# Side-chain swaps in a nanobody against a winged helix-turn-helix domain

An isoleucine near the end of a helix is the most distinctive residue of this site on a winged helix-turn-helix DNA-binding protein from Bacteroidales. In the starting model, side chains from both CDR2 and CDR3 of a nanobody (VHH) converged on it. All structures and binding effects described here came from structure prediction, and none was measured at the bench.

Target sequence: MNYNANVGNDVGNDMNDREMQLINLIRKEPKITAKDIANILNLSKRQCERIIADLKNKGMLSRRGTNRTGYWKVEDL

Starting nanobody: QVQLQESGGGLVQAGGSLRLTCALSERAASMKLLGWFRQPPGKEREFVASLSTRFGVTHYTDSVKGRFTISRDNAENTLYLQMNSLKTEDTAVYYCAAADSYDMTSVEAMDYWGQGTQVTVSS

Here is the predicted structure of the unmutated complex.
């Protein structure tokens, strides 16, 4: 895997490469599903769920809306 | 209409390089996933490289990492596979493919295929 994240000088220090890749997908498509994230990044369901949980615990990501109309919100500057 | 056509295959000595080209119709170029697959002699078609069109994320099978590069030219609707440091085990018919899904590495997930181009690597 040779994905080079464009590391921000300020915020990216607390995220690993996989977390940054996931955040970048969400910024481009806030309604992206966890299934599509896992497929695009070639991650197992469990790996993807762990990354999402970690970002939520860090306060960097939240799930908004209802179960049917939900989307992701990236909590950064 | 979705159409894909490979070119650039041929005979090359081990250690050499080759660049495959896939001409894409407008509809093929706009699909979610573009990829290269190959079928070695007597074996099943297998994943080589793929690229998500919206996100620019790429994947490679382990045996080609560092040697092959997938890229595209949006202005020309063309997908490329640059193959460097070729080995005899890279000998195969190479196919470009497109899908309206994000299953980046699955043969079964591809919706459309080209006709294939032969790459033969001699020792």

Residues are numbered sequentially along each chain, not by an antibody scheme. The isoleucine is the target's I40, and the site also included helical L25, K28, D36, N39 and L41 and loop residues E29, I32 and N42. Every swap was made in the nanobody, and each candidate was compared with its parent, the best design up to that point.

## F55->Y + V57->I

In CDR2, F55 lay against the target's L25, K28, E29, I32 and I40, while V57 touched I40. Swapping both made predicted binding weaker, and the pair was dropped. No reliable bound arrangement emerged. The added hydroxyl or the added methyl may have crowded the surface around I40, but this candidate could not separate the two.

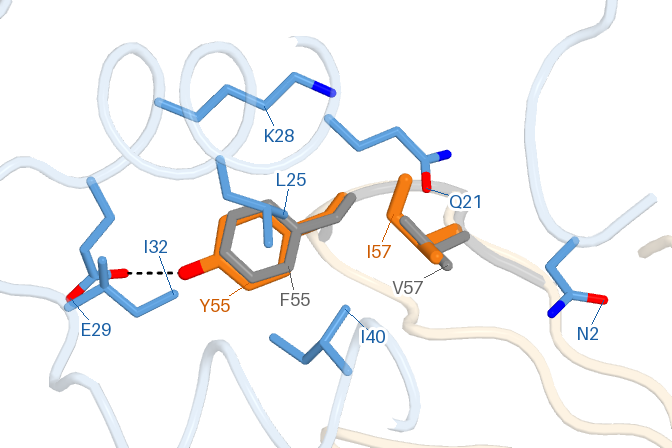
F55->Y + V57->I near target L25, K28, E29, I32 and I40, with old side chains in gray, new ones in orange and target residues in blue. These views use one predicted model apiece and draw its polar contacts as dashes; the text counts only contacts that most of the models share.

## T58->L

T58, also in CDR2, had no consistent contact with the target. With leucine there, predicted binding was essentially unchanged, and the parent stayed. L58 did not engage the target either, so its extra hydrophobic surface probably had nothing to cover.

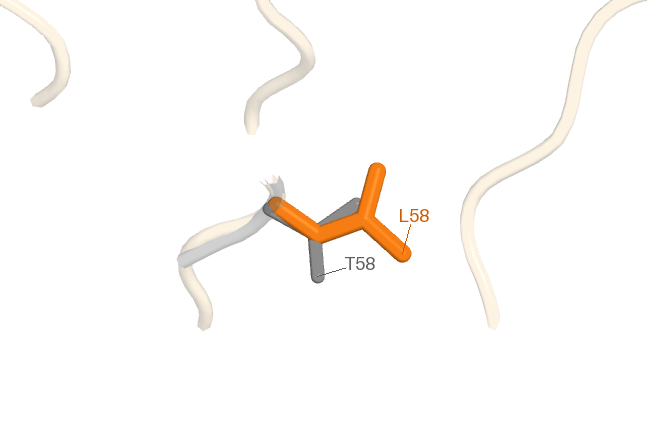
T58->L, with no target residue near enough to be drawn.

## Y102->L

Y102 in CDR3 rested on the target's D36 and I40. The leucine candidate was predicted to bind more weakly and was discarded. Its position on the target was uncertain, which suggested that a branched hydrocarbon could not stand in for tyrosine's broad, flat ring.

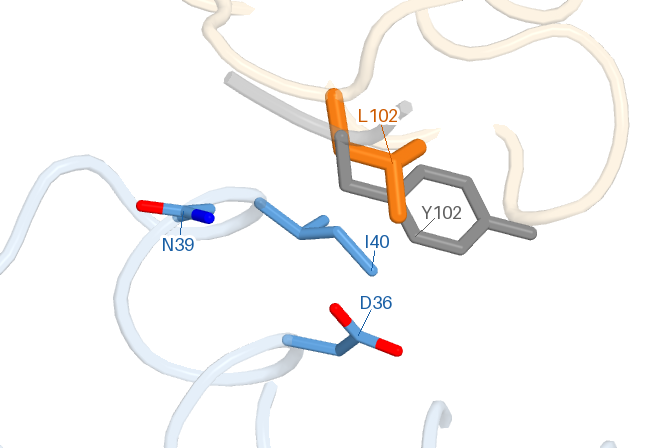
Y102->L beside target D36, N39 and I40.

## H59->V

H59 in CDR2 formed a hydrogen bond to the backbone of target I40 and leaned on L41 and N42. Valine gave weaker predicted binding, so histidine was retained. The model found no convincing placement for this candidate. Valine is shorter and its side chain cannot form hydrogen bonds, so it likely gave up both reach and a polar anchor.

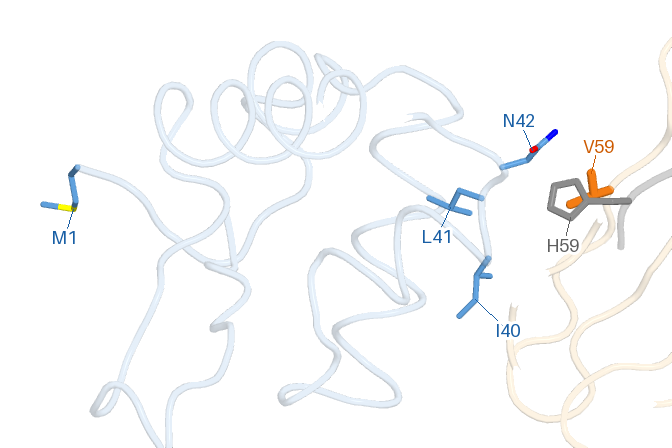
H59->V with target I40, L41 and N42.

## Y102->Q

Glutamine replaced the tyrosine that covered target D36 and I40. Predicted binding was weaker, and the swap was not kept. No dependable complex was obtained. An amide could in principle bond to D36, but it probably offered too little nonpolar surface to I40.

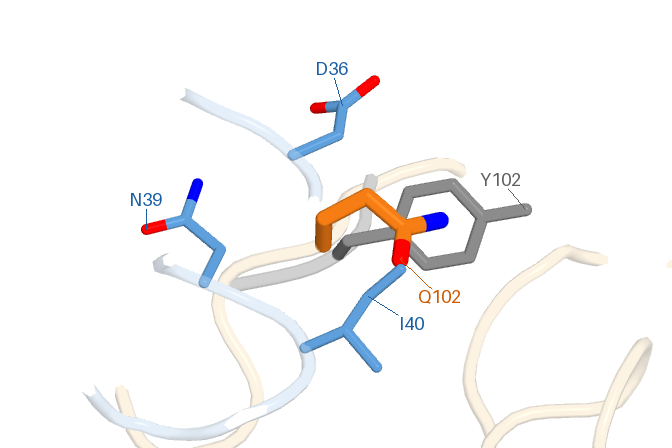
Y102->Q laid onto the parent's pose, near target D36, N39 and I40.

## F55->Y

This candidate changed only F55, whose ring sat among the target's L25, K28, E29, I32 and I40. It was weaker in predicted binding and was set aside. The binding mode was again unresolved, so the hydroxyl was enough to do harm without V57->I. A plausible reason was that a polar group fitted poorly among leucine and isoleucine side chains.

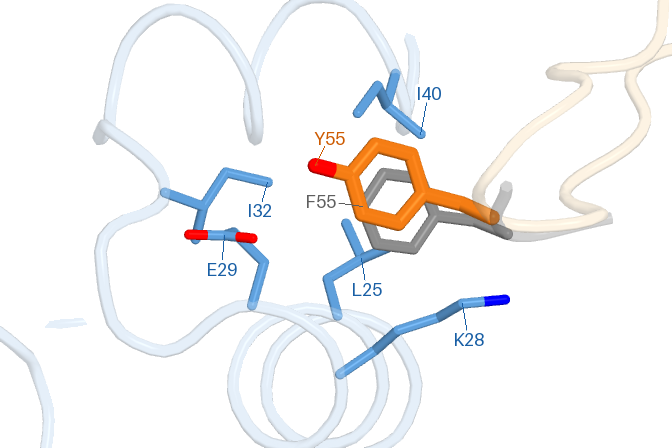
F55->Y among target L25, K28, E29, I32 and I40.

## Y102->K

Here the ring lying on target D36 and I40 gave way to a flexible, positively charged chain. Binding was computed to be weaker, and the parent stood. The candidate had no well-defined position, and any attraction between lysine and D36 apparently failed to repay the lost ring.

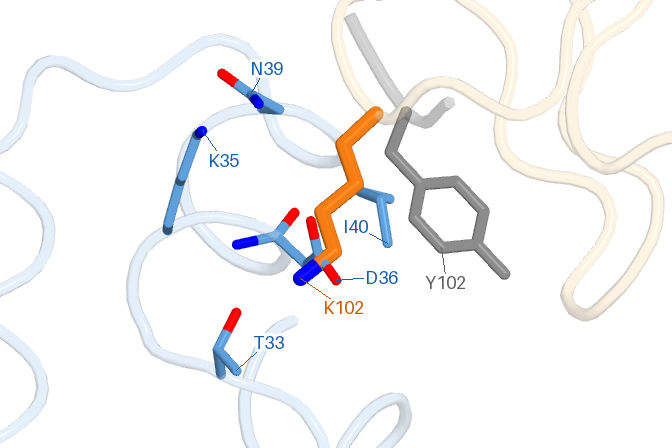
Y102->K overlaid on the parent's pose, with target K35, D36, N39 and I40.

## Y102->V

Valine, small and branched, took the place of Y102 at its contact with target D36 and I40. The prediction was for weaker binding, and tyrosine remained. No trustworthy docking resulted. As with leucine, hydrophobicity alone seemed insufficient, and valine was probably also too short to span both residues.

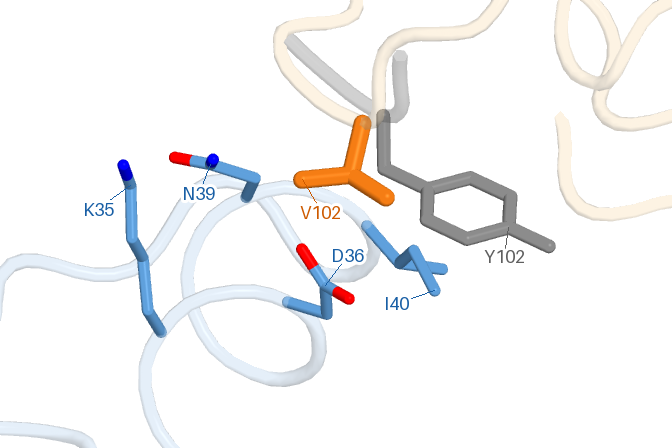
Y102->V placed on the parent's pose, beside target D36, N39 and I40.

## R54->F + D103->S

R54 in CDR2 made a salt bridge with target E29 and a hydrogen bond to the backbone of K28, while D103 in CDR3 only grazed N39. Together the swaps made predicted binding stronger, and this candidate became the parent.

F54 lost the salt bridge but packed against K28 and had a backbone hydrogen bond with it. S103 still only grazed N39. Elsewhere in the nanobody, Y102 gained a backbone hydrogen bond with N39, and M104 no longer packed against I40. The ring may have suited the hydrocarbon stem of K28, and removing a negative charge may have helped near D36. Neither swap was tested alone, so the credit could not be divided.

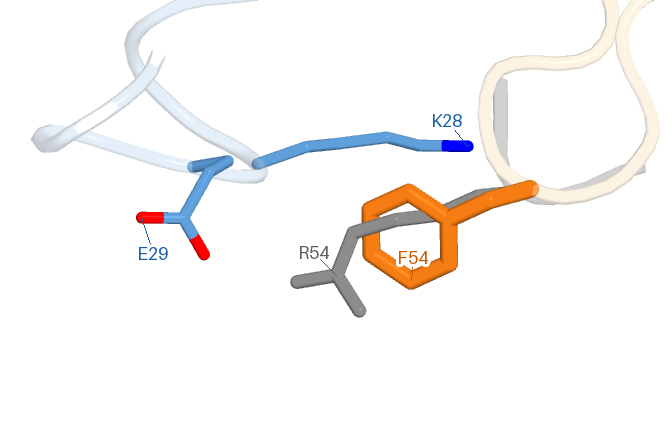
R54->F beside target K28 and E29.

## S52->K + M104->Y

In the new parent, S52 in CDR2 brushed target I40, and M104 in CDR3 lightly touched N39 and N42. Predicted binding was far weaker with the two swaps, and both were rejected. The complex could not be modelled with confidence. Either bulky replacement might have obstructed the approach to the helix carrying I40.

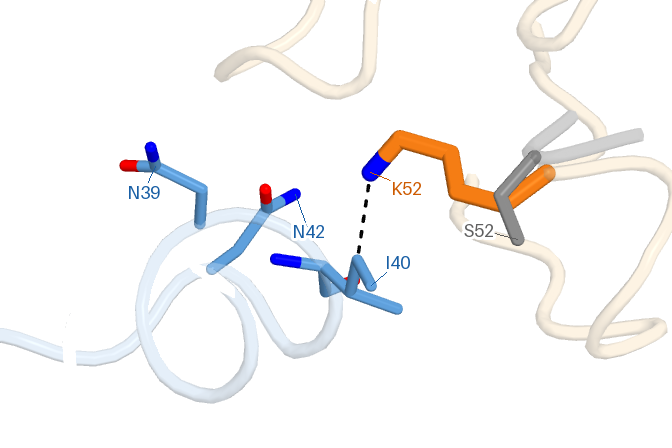
S52->K near target N39, I40 and N42.

## H59->F

Phenylalanine replaced the histidine that bonded to the backbone of target I40 and lay against L41 and N42. Modelled binding was weaker, so the parent was unchanged.

F59 still packed against L41 and N42, but the hydrogen bond was gone. The nanobody's M104 regained its contact with I40, while Y102 lost its bond with N39. Taken with the valine result, this suggested that histidine's ring nitrogen supplied something packing alone could not.

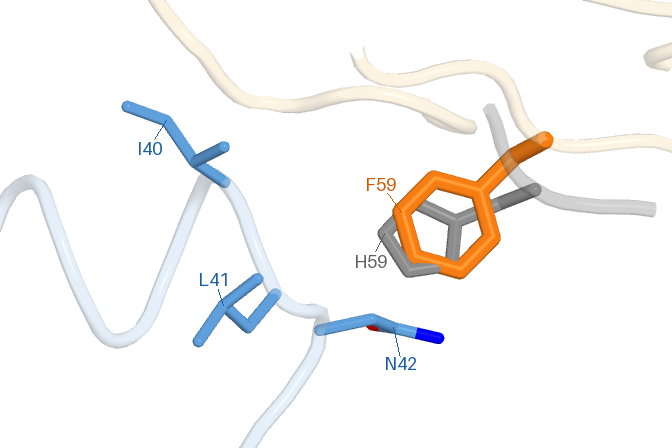
H59->F against target I40, L41 and N42.

## S52->A

This swap removed the hydroxyl from S52, which had only a glancing contact with target I40. Stronger binding was predicted, and A52 was carried forward.

Alanine touched I40 just as lightly, and F54 lost its backbone hydrogen bond with K28, so the contacts did not explain the gain. A small nonpolar group may simply have sat more comfortably beside the isoleucine.

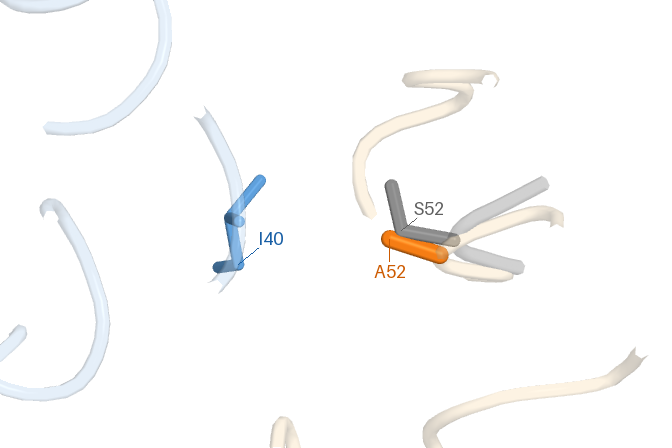
S52->A next to target I40.

## A52->N

A52, at the edge of target I40, was exchanged for the larger, polar asparagine. This made predicted binding much weaker, and alanine was kept. N52 still barely reached I40, but F54 no longer packed against K28. The amide may have disturbed the seating of CDR2, with effects beyond its own position.

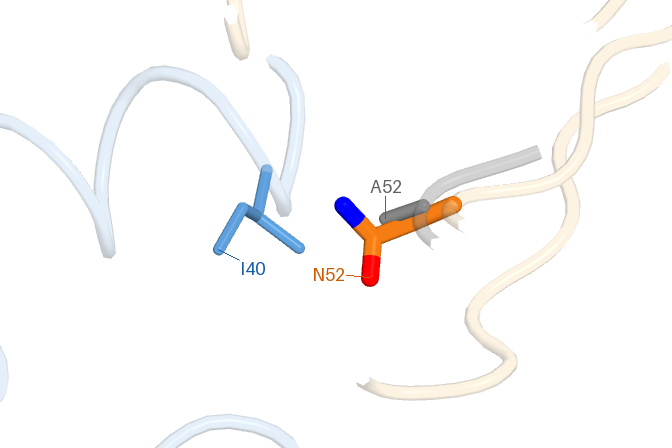
A52->N alongside target I40.

## A52->E

Glutamate brought length and a negative charge to the spot where A52 skimmed target I40. The candidate was predicted to bind far more weakly and was abandoned. It settled into no credible arrangement, consistent with a confined space beside a hydrophobic residue, where a carboxylate would be costly to bury.

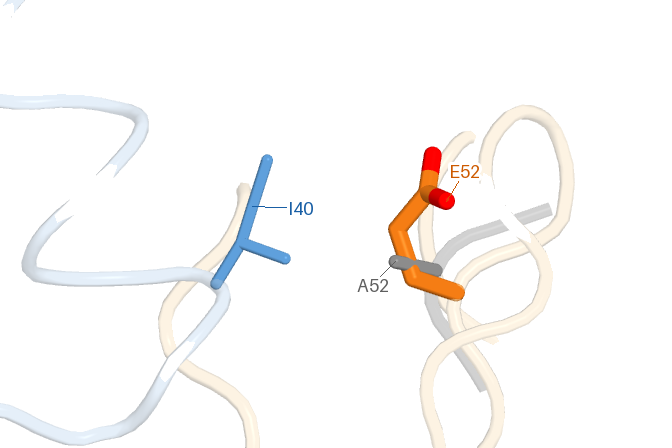
A52->E close to target I40.

## Y102->E

In this parent, Y102 packed against target D36 and I40 and had a backbone hydrogen bond with N39. Glutamate left predicted binding much weaker, and the swap went no further. Its contacts could not be assigned reliably. The lost ring was the likely cause, as with the other replacements here, perhaps compounded by repulsion from D36.

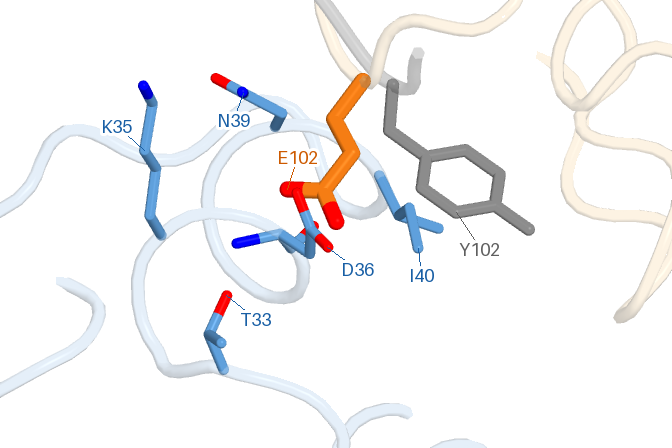
Y102->E superimposed on the parent's pose, with target K35, D36, N39 and I40.

## A52->M + H59->S

A52 lightly touched target I40, while H59 bonded to that residue's backbone and packed against L41 and N42. With methionine and serine in their places, computed binding was far weaker, and neither was adopted. No secure binding mode was found. Methionine may have been too large and serine too short, although the pair could not show which mattered.

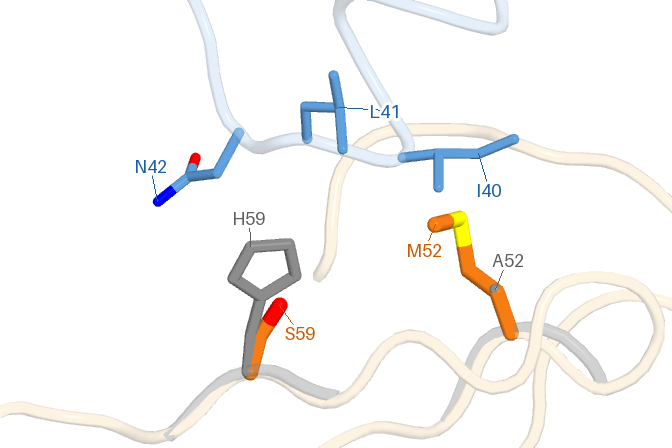
A52->M + H59->S laid onto the parent's pose, near target I40, L41 and N42.

## L33->V

L33 in CDR1 made no persistent contact with the target. Shortening it to valine produced stronger predicted binding, and the swap was kept. V33 also stayed clear of the target, so direct contacts offered no explanation. An indirect effect on how the binding loops were supported was possible.

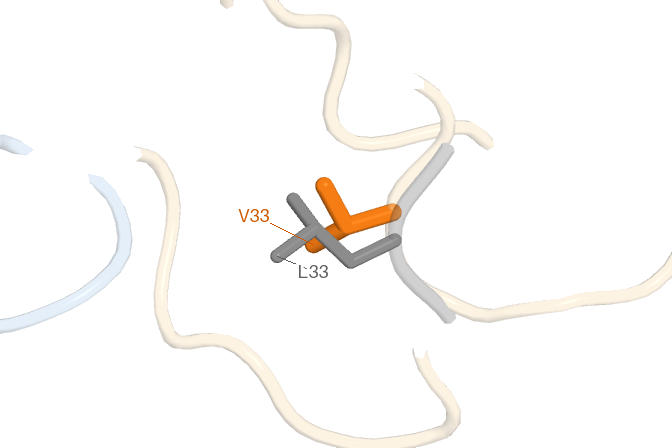
L33->V, with no target residue within drawing range.

## The resulting nanobody

The best design overall carried L33->V + S52->A + R54->F + D103->S. Its predicted binding was far stronger than that of the starting nanobody, although the modelled interface was only moderately confident.

Final sequence: QVQLQESGGGLVQAGGSLRLTCALSERAASMKVLGWFRQPPGKEREFVASLATFFGVTHYTDSVKGRFTISRDNAENTLYLQMNSLKTEDTAVYYCAAADSYSMTSVEAMDYWGQGTQVTVSS

In this model, the nanobody's F55, V57, Y102 and M104 all packed against target I40, and H59 bonded to its backbone. F54 and F55 each had a backbone hydrogen bond with K28.

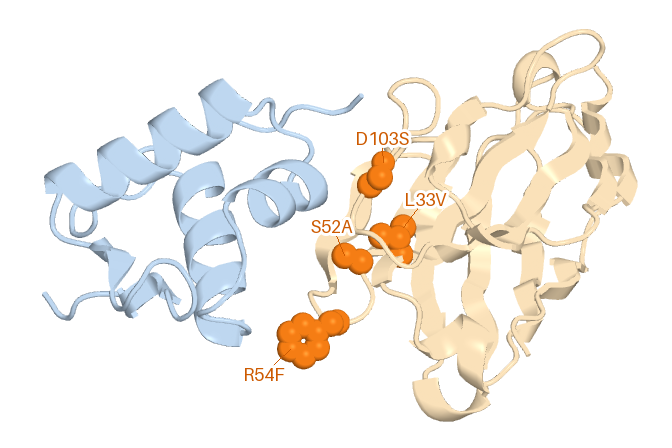
The final complex, with the target in pale blue, the nanobody in pale orange and side chains that differ from the start as orange spheres.

## What the target wants from a binder

The predictions favored nonpolar cover around target I40, secured by backbone hydrogen bonds. Three nanobody positions appeared to carry the interface. Position 55 favored phenylalanine over tyrosine in the patch formed by L25, K28, E29, I32 and I40. Position 59 favored histidine, which could both bond to the I40 backbone and pack against L41 and N42. Position 102 favored tyrosine across D36 and I40 over every aliphatic, polar or charged alternative tried.

Around that core, the models preferred a small nonpolar residue at 52 and valine at 33. Phenylalanine at 54 and serine at 103 were favored as a pair, so the salt bridge to target E29 appeared dispensable. V57 and M104 added packing on I40 but were never varied alone.

The predictions argued against a hydroxyl on the ring at 55, loss of hydrogen bonding at 59, loss of the ring at 102, and larger polar or charged side chains at 52.